# Reading a nanobody interface with a bacterial SDR family oxidoreductase

The target, a bacterial SDR family oxidoreductase: MGETGFLDLSNRHFLVTGASSGIGRATALLLSELGARLTITARNAERLAQTLERLNGQGHCQKVFDLDNLDRIPEWLRTTAAEAGPYDGLVHCAGMRVTAPLRAMSLAKTETMMRANFLTGVMLGKAFCQKPCRRDSGSIVFLSSVAAQAGAPAISGYAASKAAIEGLVKSMAMELAREGIRVNCVAPGLVKTEMAEEIFATLTAEQVAALEKAHPLGFGTARDVANAIAFLLGDTGRWITGTTLVVDGGYLAQ

The starting binder, a 118-residue nanobody: QVQLQESGGGLVQAGGSLRLSCAASGSISSDDVMGWYRQAPGKEREFVAAIGYDGKTNYADSVKGRFTISRDNAKNTVYLQMNSLKPEDTAVYYCAVAGLPNLEFDYWGQGTQVTVSS

Predicted starting complex, target first:
């Protein structure tokens, strides 16, 4: 079971939210390949079980939970840690996106995005600080987005929620460093998921060229983002805290 | 705000045909992609077909040759003509809209049931 590579997560236990698809699923898969034990969570039991079946190694578990139950998150995390053991870290990949022009954006939808993307992060961070939930040190990774740093029409609520995560990361990192807890986020650009590929096939050559021009290295994969997350979680990240790691194929550099 | 309303579902014998439609209300841009997904009981939601504003299409292998997607941009309506229906086509069919640049279907309808009897 020992790992001899640059990045070895043997004997580590991580929680991954949003693990039923996309970046969350890819992250859980990669962390298990690196030797970690996973507790994975999402709302959809069937899709979560599909991720669980694909994890490398033994001792992984799933916890079906709706993170919109914000005030229940601290108790929930204590319960999962009591059942599966304390965590060495967590990766928060769950979130949502609503697209609407500003004049059509409702307060309710804006509140929903802030709850799903930002407040869940606050409550997971708070919950992780509970001693029964964690080991003597830890690492937390949130997902931001290039939308936090570059404007685009019709994503104002989403952009704000992701920018709030970047602010949260800085404050948590300063507060928790004395406890050996590092806190960072990853800001992905456009990730070519299965759904994205289905849409991409319907685009004109001109639309494709515009999207490709915006990403000089092309579109990313969920695995590209997972690699950055794993780097931050492992010993490779031991002197990294409070930062946003941009993983965007060059989108923000222009 | 985009709202999607599907119609045209129902019960049909194997080998039969149905035509689904989905009207989108609210702000739709000329860059938007419209599509259809389906979900059978106990299974993951799966891709069926998508169509871009200029009419370029994409189909799941399982429906190629039997289903035809089309759209009426003046009415913001997408259609799915389903021919040679099989029992495995039984599912709730969802209409969806995706905008650029995110390449995600951000808006979903409530679904319409299609049941194909053997």
């Amino acid at each position: 079971m020992g790992e001899t590579g640059f990045l070895d997560l043997s004997n580590r236990h991580f929680l991954v939210t949003g693990a039923s698809s996309g970046i969350g699923r890819a992250t859980a898969l990669l962390l298990s390949e690196l030797g970690a034990r996973l507790t994975i969570t999402a709302r959809n039991a069937e899709r979560l079980a599909q991720t669980l079946e694909r994890l490398n190694g033994q001792g992984h578990c799933q916890k079906v939970f709706d993170l919109d139950n914000l005030d229940r998150i601290p108790e929930w995390l204590r319960t999962t840690a009591a059942e599966a053991g304390p965590y060495d870290g967590l990766v928060h990949c769950a979130g949502m996106r609503v697209t609407a022009p500003l004049r059509a954006m409702s307060l309710a939808k804006t509140e929903t995005m802030m709850r799903a993307n930002f407040l869940t992060g606050v409550m997971l961070g708070k919950a992780f600080c509970q001693k029964p939930c964690r080991r003597d040190s830890g690492s937390i990774v949130f997902l931001s987005s290039v939308a936090a740093q570059a404007g685009a029409p019709a994503i104002s609520g989403y952009a704000a929620s992701k920018a709030a995560i970047e602010g949260l990361v800085k404050s948590m990192a300063m507060e928790l460093a004395r406890e050996g807890i590092r806190v960072n986020c990853v800001a992905p650009g456009l990730v070519k998921t299965e759904m994205a590929e289905e849409i991409f096939a319907t685009l004109t050559a001109e639309q494709v060229a515009a999207l490709e021009k915006a990403h000089p290295l092309g579109f990313g994969t969920a695995r590209d983002v997972a690699n950055a997350i794993a780097f931050l979680l492992g010993d490779t990240g031991r002197w990294i805290t409070g930062t946003t790691l941009v993983v965007d194929g060059g989108y923000l550099a222009q | 705000q985009v709202q999607l309303q599907e119609s045209g579902g129902g019960l049909v014998q194997a080998g039969g045909s149905l035509r689904l439609s989905c009207a989108a209300s609210g702000s739709i841009s000329s860059d938007d992609v419209m599509g259809w997904y389906r979900q059978a009981p106990g299974k993951e939601r799966e891709f069926v077909a998508a169509i871009g504003y200029d009419g370029k299409t994409n189909y799941a292998d399982s429906v190629k040759g039997r289903f035809t997607i089309s759209r009426d941009n003046a009415k913001n309506t997408v259609y799915l003509q389903m021919n040679s229906l099989k029992p495995e086509d039984t599912a709730v069919y969802y209409c969806a809209v995706a905008g650029l640049p995110n390449l995600e279907f951000d808006y979903w309808g409530q679904g319409t049931q299609v049941t194909v009897s053997s």

The site centred on a target helix running through M195 to T202, which offered the acidic E198 beside the hydrophobic M195, A196 and I199. Target residues L190, L203 and L211 extended that greasy surface, while R97 and T99 formed a polar edge. The nanobody laid CDR3 across both regions, and met E198 and A201 to T204 with its framework and CDR2.

All structures and binding changes here were computational predictions, not experimental observations. Numbering runs sequentially along each chain rather than by an antibody scheme. Every mutation was in the binder, and each mutant was compared with the baseline, the best design up to that point.

## 1. G52H+N58R+L103I

The G52H+N58R+L103I mutant's predicted affinity probably sank below the baseline's. Binder N58 had hydrogen-bonded to the backbone of target E198, and L103 had nestled against target L190, A196, I199 and L211. Isoleucine branches closer to the backbone and may have fitted that patch less well, but the mutant could not be placed reliably, so the cause stayed open.

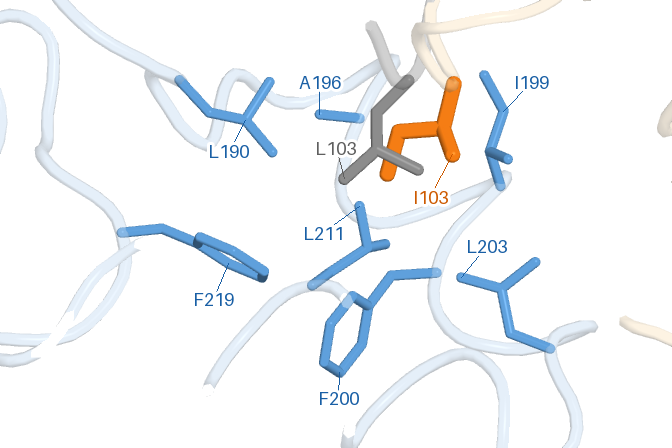
L103I laid onto the baseline pose near target L190, A196, I199 and L211, with the old side chain gray, the new one orange and target residues blue. These views use one predicted model apiece and draw its polar contacts as dashes; the discussion ignores those that don't recur across predictions.

## 2. D54K+L103W

The D54K+L103W mutant was predicted to bind the target worse. Binder D54, whose charge was reversed, had rested on target T204. Tryptophan kept position 103 hydrophobic but was perhaps too large for the space leucine had filled. No dependable model of the complex emerged to check this.

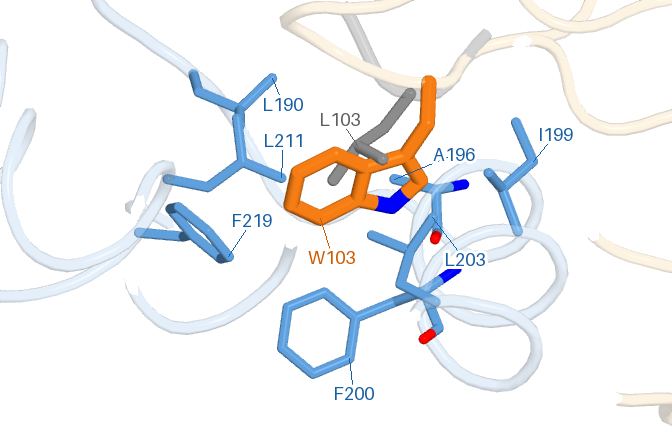
L103W superimposed on the baseline pose, among target L190, I199, F200 and L211.

## 3. D31H+N102S

D31H+N102S was worth a look, because it hardly moved computed binding. Binder H31 kept the hydrogen bond that aspartate had made to target Q207. The shorter S102 lost asparagine's hydrogen bond to target R97 and only grazed it, while binder L103 lost its packing on target L211. This suggested that the asparagine was replaceable, although histidine could have offset a loss. The baseline stayed unchanged.

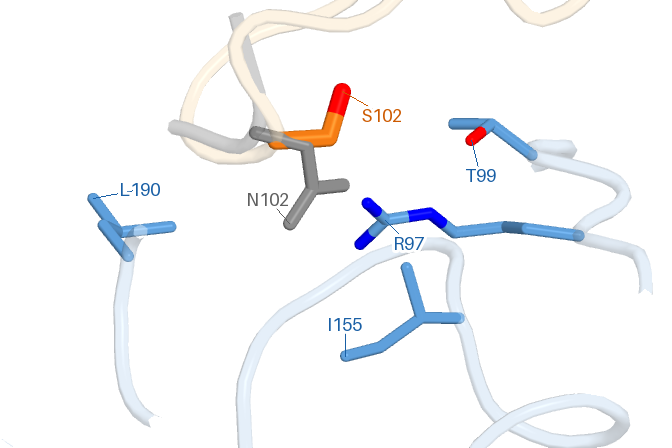
N102S beside target R97, T99, I155 and L190.

## 4. A50V+L103D

A50V+L103D weakened predicted affinity for the target. Binder A50 had only brushed target E198 and T202, whereas L103 had sat among hydrophobic side chains. Stripping water from a carboxylate in such a place is costly, making aspartate the likelier culprit, though the mutant's binding geometry was uncertain.

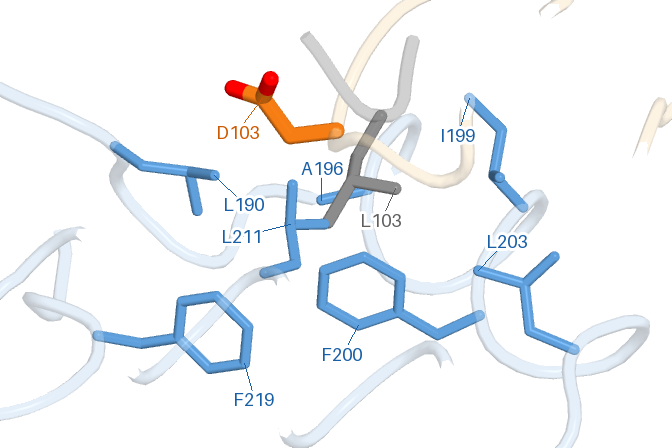
L103D among target L190, A196, I199 and L211.

## 5. N102F+L103I

Carrying N102F+L103I, the binder formed a modelled interaction weaker than the baseline's. Phenylalanine could not reproduce the side-chain hydrogen bonding of binder N102, which had engaged target R97, and its own contacts were unresolved. L103I had now appeared in two weaker mutants, hinting that leucine's shape mattered, but neither tested it alone.

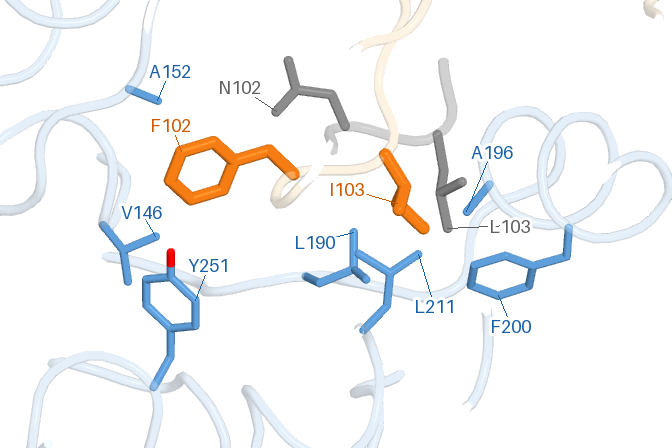
N102F and L103I with target V146, A152, L190, L211 and Y251.

## 6. I51L+L100F

In the computed complex, the I51L+L100F mutant bound less favorably than the baseline. Binder I51 had scarcely reached target T202, while L100 had leaned on target L203 and Q207. A rigid aromatic ring may have sat awkwardly there, but no trustworthy pose supported that reading.

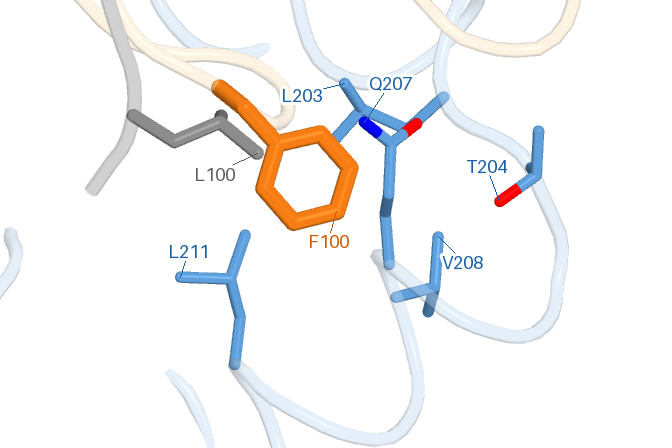
L100F placed on the baseline pose beside target L203, Q207 and L211.

## 7. K56L+Y107L

The K56L+Y107L mutant's computed affinity probably fell below the baseline's. Binder K56 had lain against target T202 and hydrogen-bonded to the L203 backbone; binder Y107 had bonded to the backbone of target T99 and A100. Leucine side chains offer no hydrogen-bonding groups, so lost polar anchoring was plausible, although the new contacts could not be established.

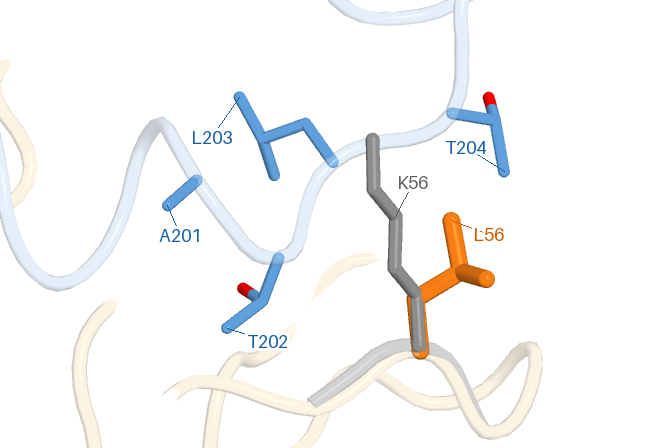
K56L overlaid on the baseline pose, with target A201, T202, L203 and T204.

## 8. V33M+A50R

The V33M+A50R mutant was expected to bind the target worse. Binder V33 had touched target I199, and A50 had sat near target E198 and T202. Arginine might in principle have paired with that glutamate, but both mutations added length facing the helix. Crowding was a reasonable guess in the absence of a convincing structure.

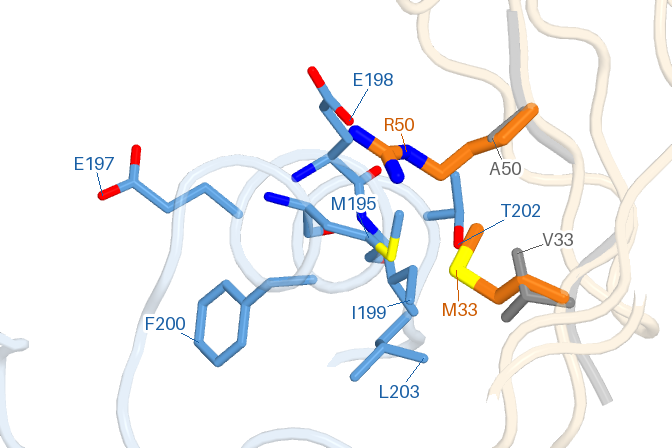
V33M and A50R on the baseline pose, facing target E198, I199 and T202.

## 9. I51L+D54R+N102L

I51L+D54R+N102L merited a look, because it impaired predicted binding. It reversed the binder's charge beside target T204 and removed the amide that had bonded to target R97. Both I51L and a positive residue at 54 had featured in earlier weaker mutants, but with no settled pose, the contacts could not single out a cause.

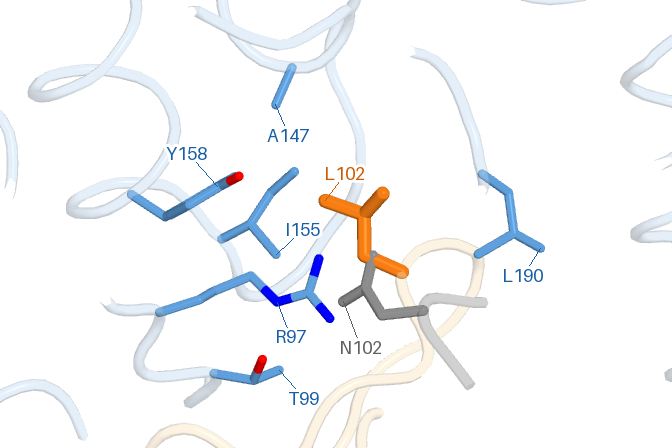
N102L near target R97, T99, I155 and Y158.

## 10. T57L+L103G+Y107F

T57L+L103G+Y107F lowered modelled affinity for the target. Binder T57 had been marginal to the interface, and Y107F removed a hydroxyl near target T99 and A100. Glycine deleted the whole side chain that had spanned target L190, A196, I199 and L211. An unfilled hydrophobic hollow seemed the simplest explanation, though the complex was poorly defined.

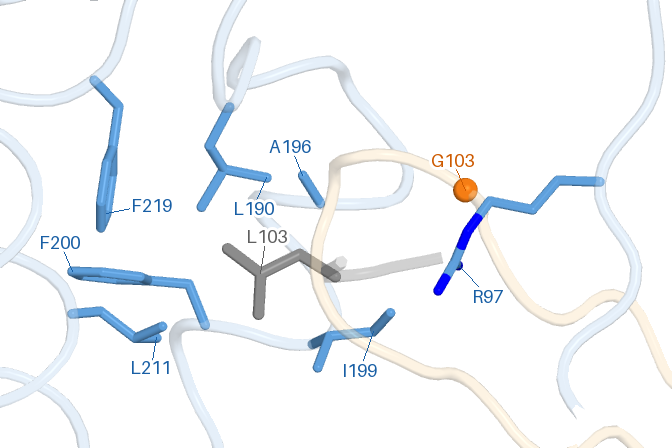
L103G mapped onto the baseline pose, with target L190, A196, I199 and L211.

## 11. N102D+F105V

With N102D+F105V, the binder's predicted interaction was weaker than the baseline's. Binder F105 had covered target M195 and I199, and valine presumably reached less of that surface. Aspartate at 102 could have attracted target R97, but no reliable arrangement was found to show such a pair.

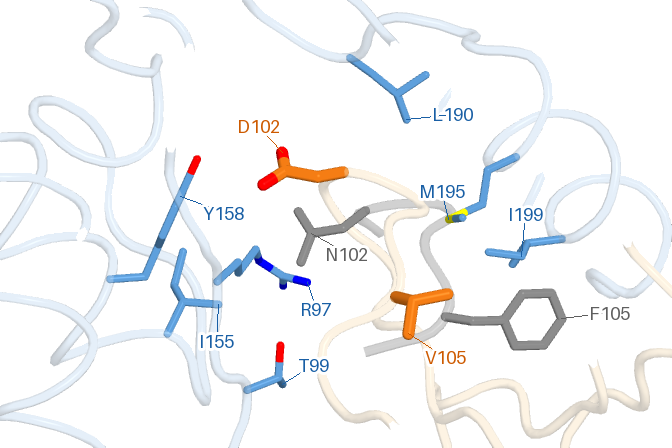
N102D and F105V with target R97, I155, M195 and I199.

## 12. K56M+N102D+D106Q

Modelled with the target, the K56M+N102D+D106Q mutant bound less favorably than the baseline. The original residues had hydrogen-bonded to the target's L203 backbone, R97 and T99, respectively. Methionine lacked lysine's amine, and the acid effectively moved from binder position 106 to 102. Either change might have upset those polar contacts, but the mutant's placement remained doubtful.

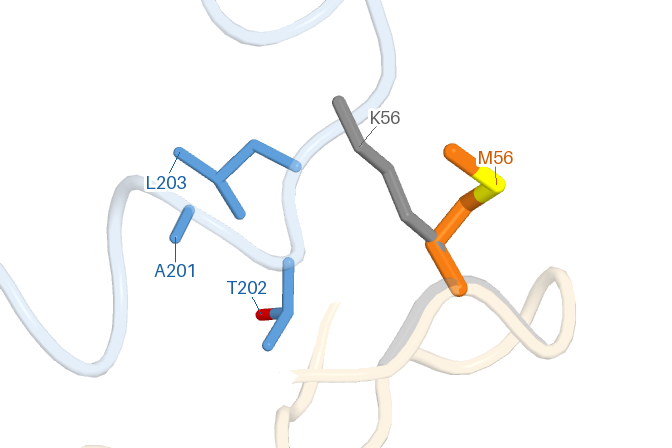
K56M set onto the baseline pose next to target A201, T202 and L203.

## 13. A50N+P101S+E104M

The A50N+P101S+E104M mutant's expected affinity probably dropped below the baseline's. All three binder residues had made only glancing contact, and the mutant had no well-defined pose, so contacts did not explain the result. Losing proline may have loosened CDR3, and losing glutamate removed a negative charge near target R97.

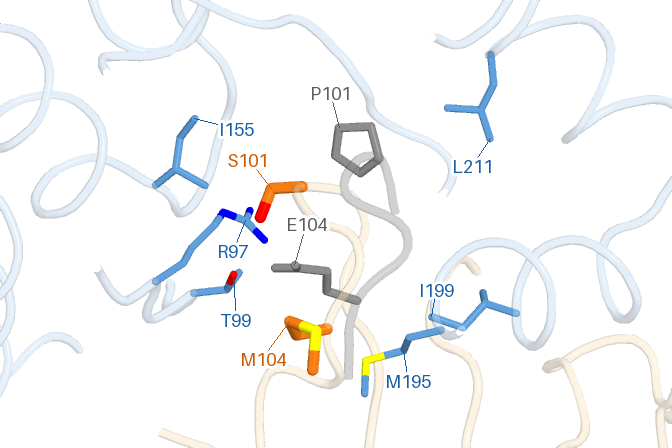
P101S and E104M on the baseline pose, near target R97, M195, I199 and L211.

## 14. N102Y+F105W

The N102Y+F105W mutant was predicted to bind the target better. Binder Y102 gave up asparagine's hydrogen bond to target R97 but still lay against it, and it reached on to target A152 and I155 and hydrogen-bonded to the P153 backbone. Tyrosine seemed suited to this spot, with a ring for packing and a hydroxyl at the far end.

Binder W105 covered target M195 and I199 as phenylalanine had, now with a broader ring system. Elsewhere, binder E44 gained a hydrogen bond to target N44, and binder W108 lost contact with target M195. Neither mutation could take the credit alone, and both were carried forward as the new baseline.

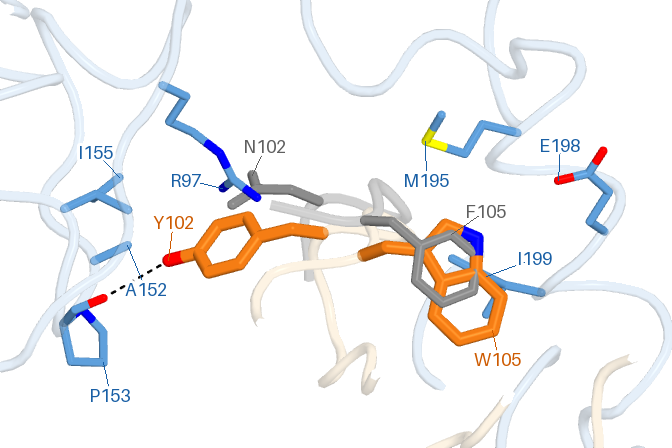
N102Y and F105W with target R97, A152, P153, I155, M195 and I199.

## 15. S29T+D54A+G99K

S29T+D54A+G99K deserved a look, because it improved computed binding. Binder A54 only skimmed target T204, where aspartate had packed, and binder positions 29 and 99 made no lasting target contact before or after. The contacts therefore did not account for the gain. Replacing glycine might have restrained CDR3, or removing the acid might have eased burial of the interface rim. All three mutations joined the baseline.

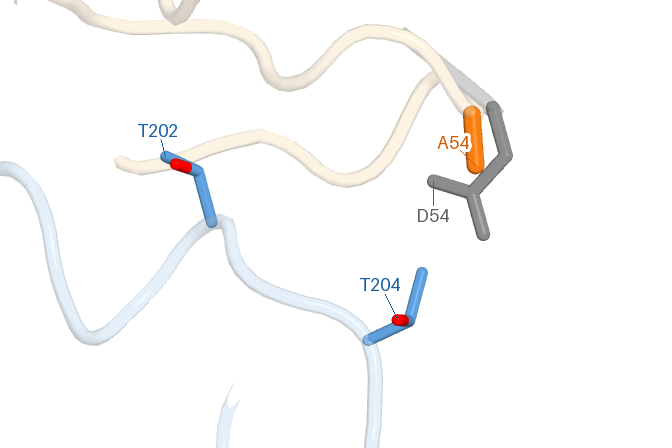
D54A beside target T202 and T204.

## 16. N58W+D106E

N58W+D106E sharply weakened predicted affinity. Binder W58 still touched target A201 but lost asparagine's hydrogen bond to the E198 backbone. In this baseline, binder D106 made a salt bridge to target R97 and a hydrogen bond to T99; glutamate kept both but no longer packed against that threonine.

Other losses followed: binder E44's salt bridge to target R47, binder Y102's bond to target P153, and binder E104's packing on target R97. The larger side chains may have shifted how the whole nanobody sat. Neither was kept.

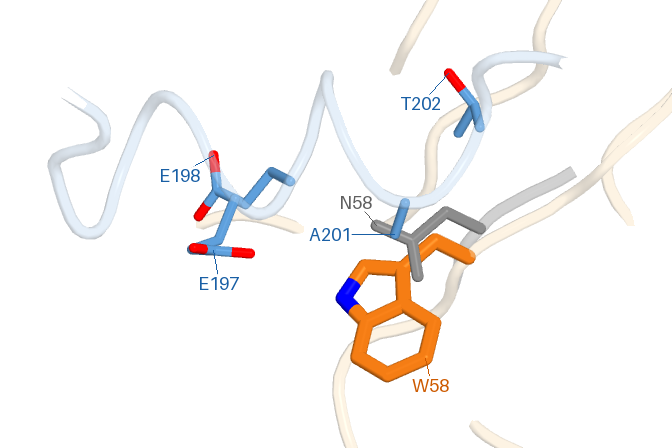
N58W against target E197, E198, A201 and T202.

## 17. G52S+L103F

Carrying G52S+L103F, the binder formed a computed interaction far weaker than the baseline's. Serine added a side chain where binder G52 had just reached target T202, and phenylalanine replaced the leucine seated against target L190, A196, I199 and L211. No credible pose was obtained. A poor fit at 103 would agree with the earlier mutants, though crowding at 52 was also possible.

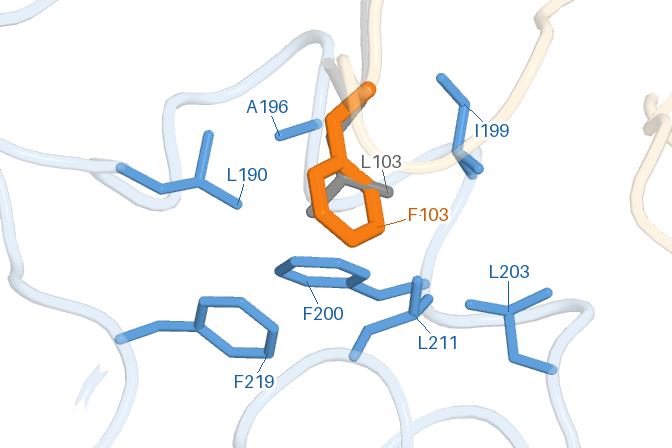
L103F among target L190, A196, I199, F200 and L211.

## The final design and what the target wants

The best design was mutant 15, carrying S29T+D54A+G99K+N102Y+F105W relative to the start. It was predicted to bind far better than the starting nanobody, with moderate confidence in the modelled interface.

Its sequence: QVQLQESGGGLVQAGGSLRLSCAASGSITSDDVMGWYRQAPGKEREFVAAIGYAGKTNYADSVKGRFTISRDNAKNTVYLQMNSLKPEDTAVYYCAVAKLPYLEWDYWGQGTQVTVSS

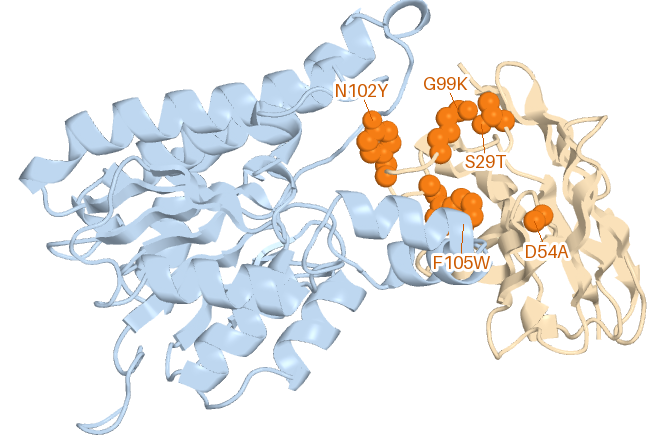
The whole final complex, with the target pale blue, the binder pale orange and side chains that differ from the start as orange spheres.

The predictions favored a closely fitted hydrophobic centre. Binder L103 sat against target L190, A196, I199 and L211, and a large aromatic at 105 covered target M195 and I199. The binder's small V33 and A98 also met I199, while L100 lay against target L203 and Q207. At binder position 102, the favored design had a tyrosine long enough to reach the target's A152 to I155 loop, gained together with W105.

Around that centre, the predictions favored well-matched polar groups. The binder's acidic E104 and D106 paired with target R97, its E44 with target R47, and its Y37 with target E198. Binder K56, N58 and Y107 hydrogen-bonded to the target backbone.

The changes to avoid, on these predictions, began with replacing L103: every mutant with isoleucine, tryptophan, aspartate, glycine or phenylalanine there fared worse. So did those that enlarged binder positions 50, 52 or 58, placed a positive charge at 54, made 56 nonpolar or replaced D106. Because every mutation came with others, these remained inferences from combinations.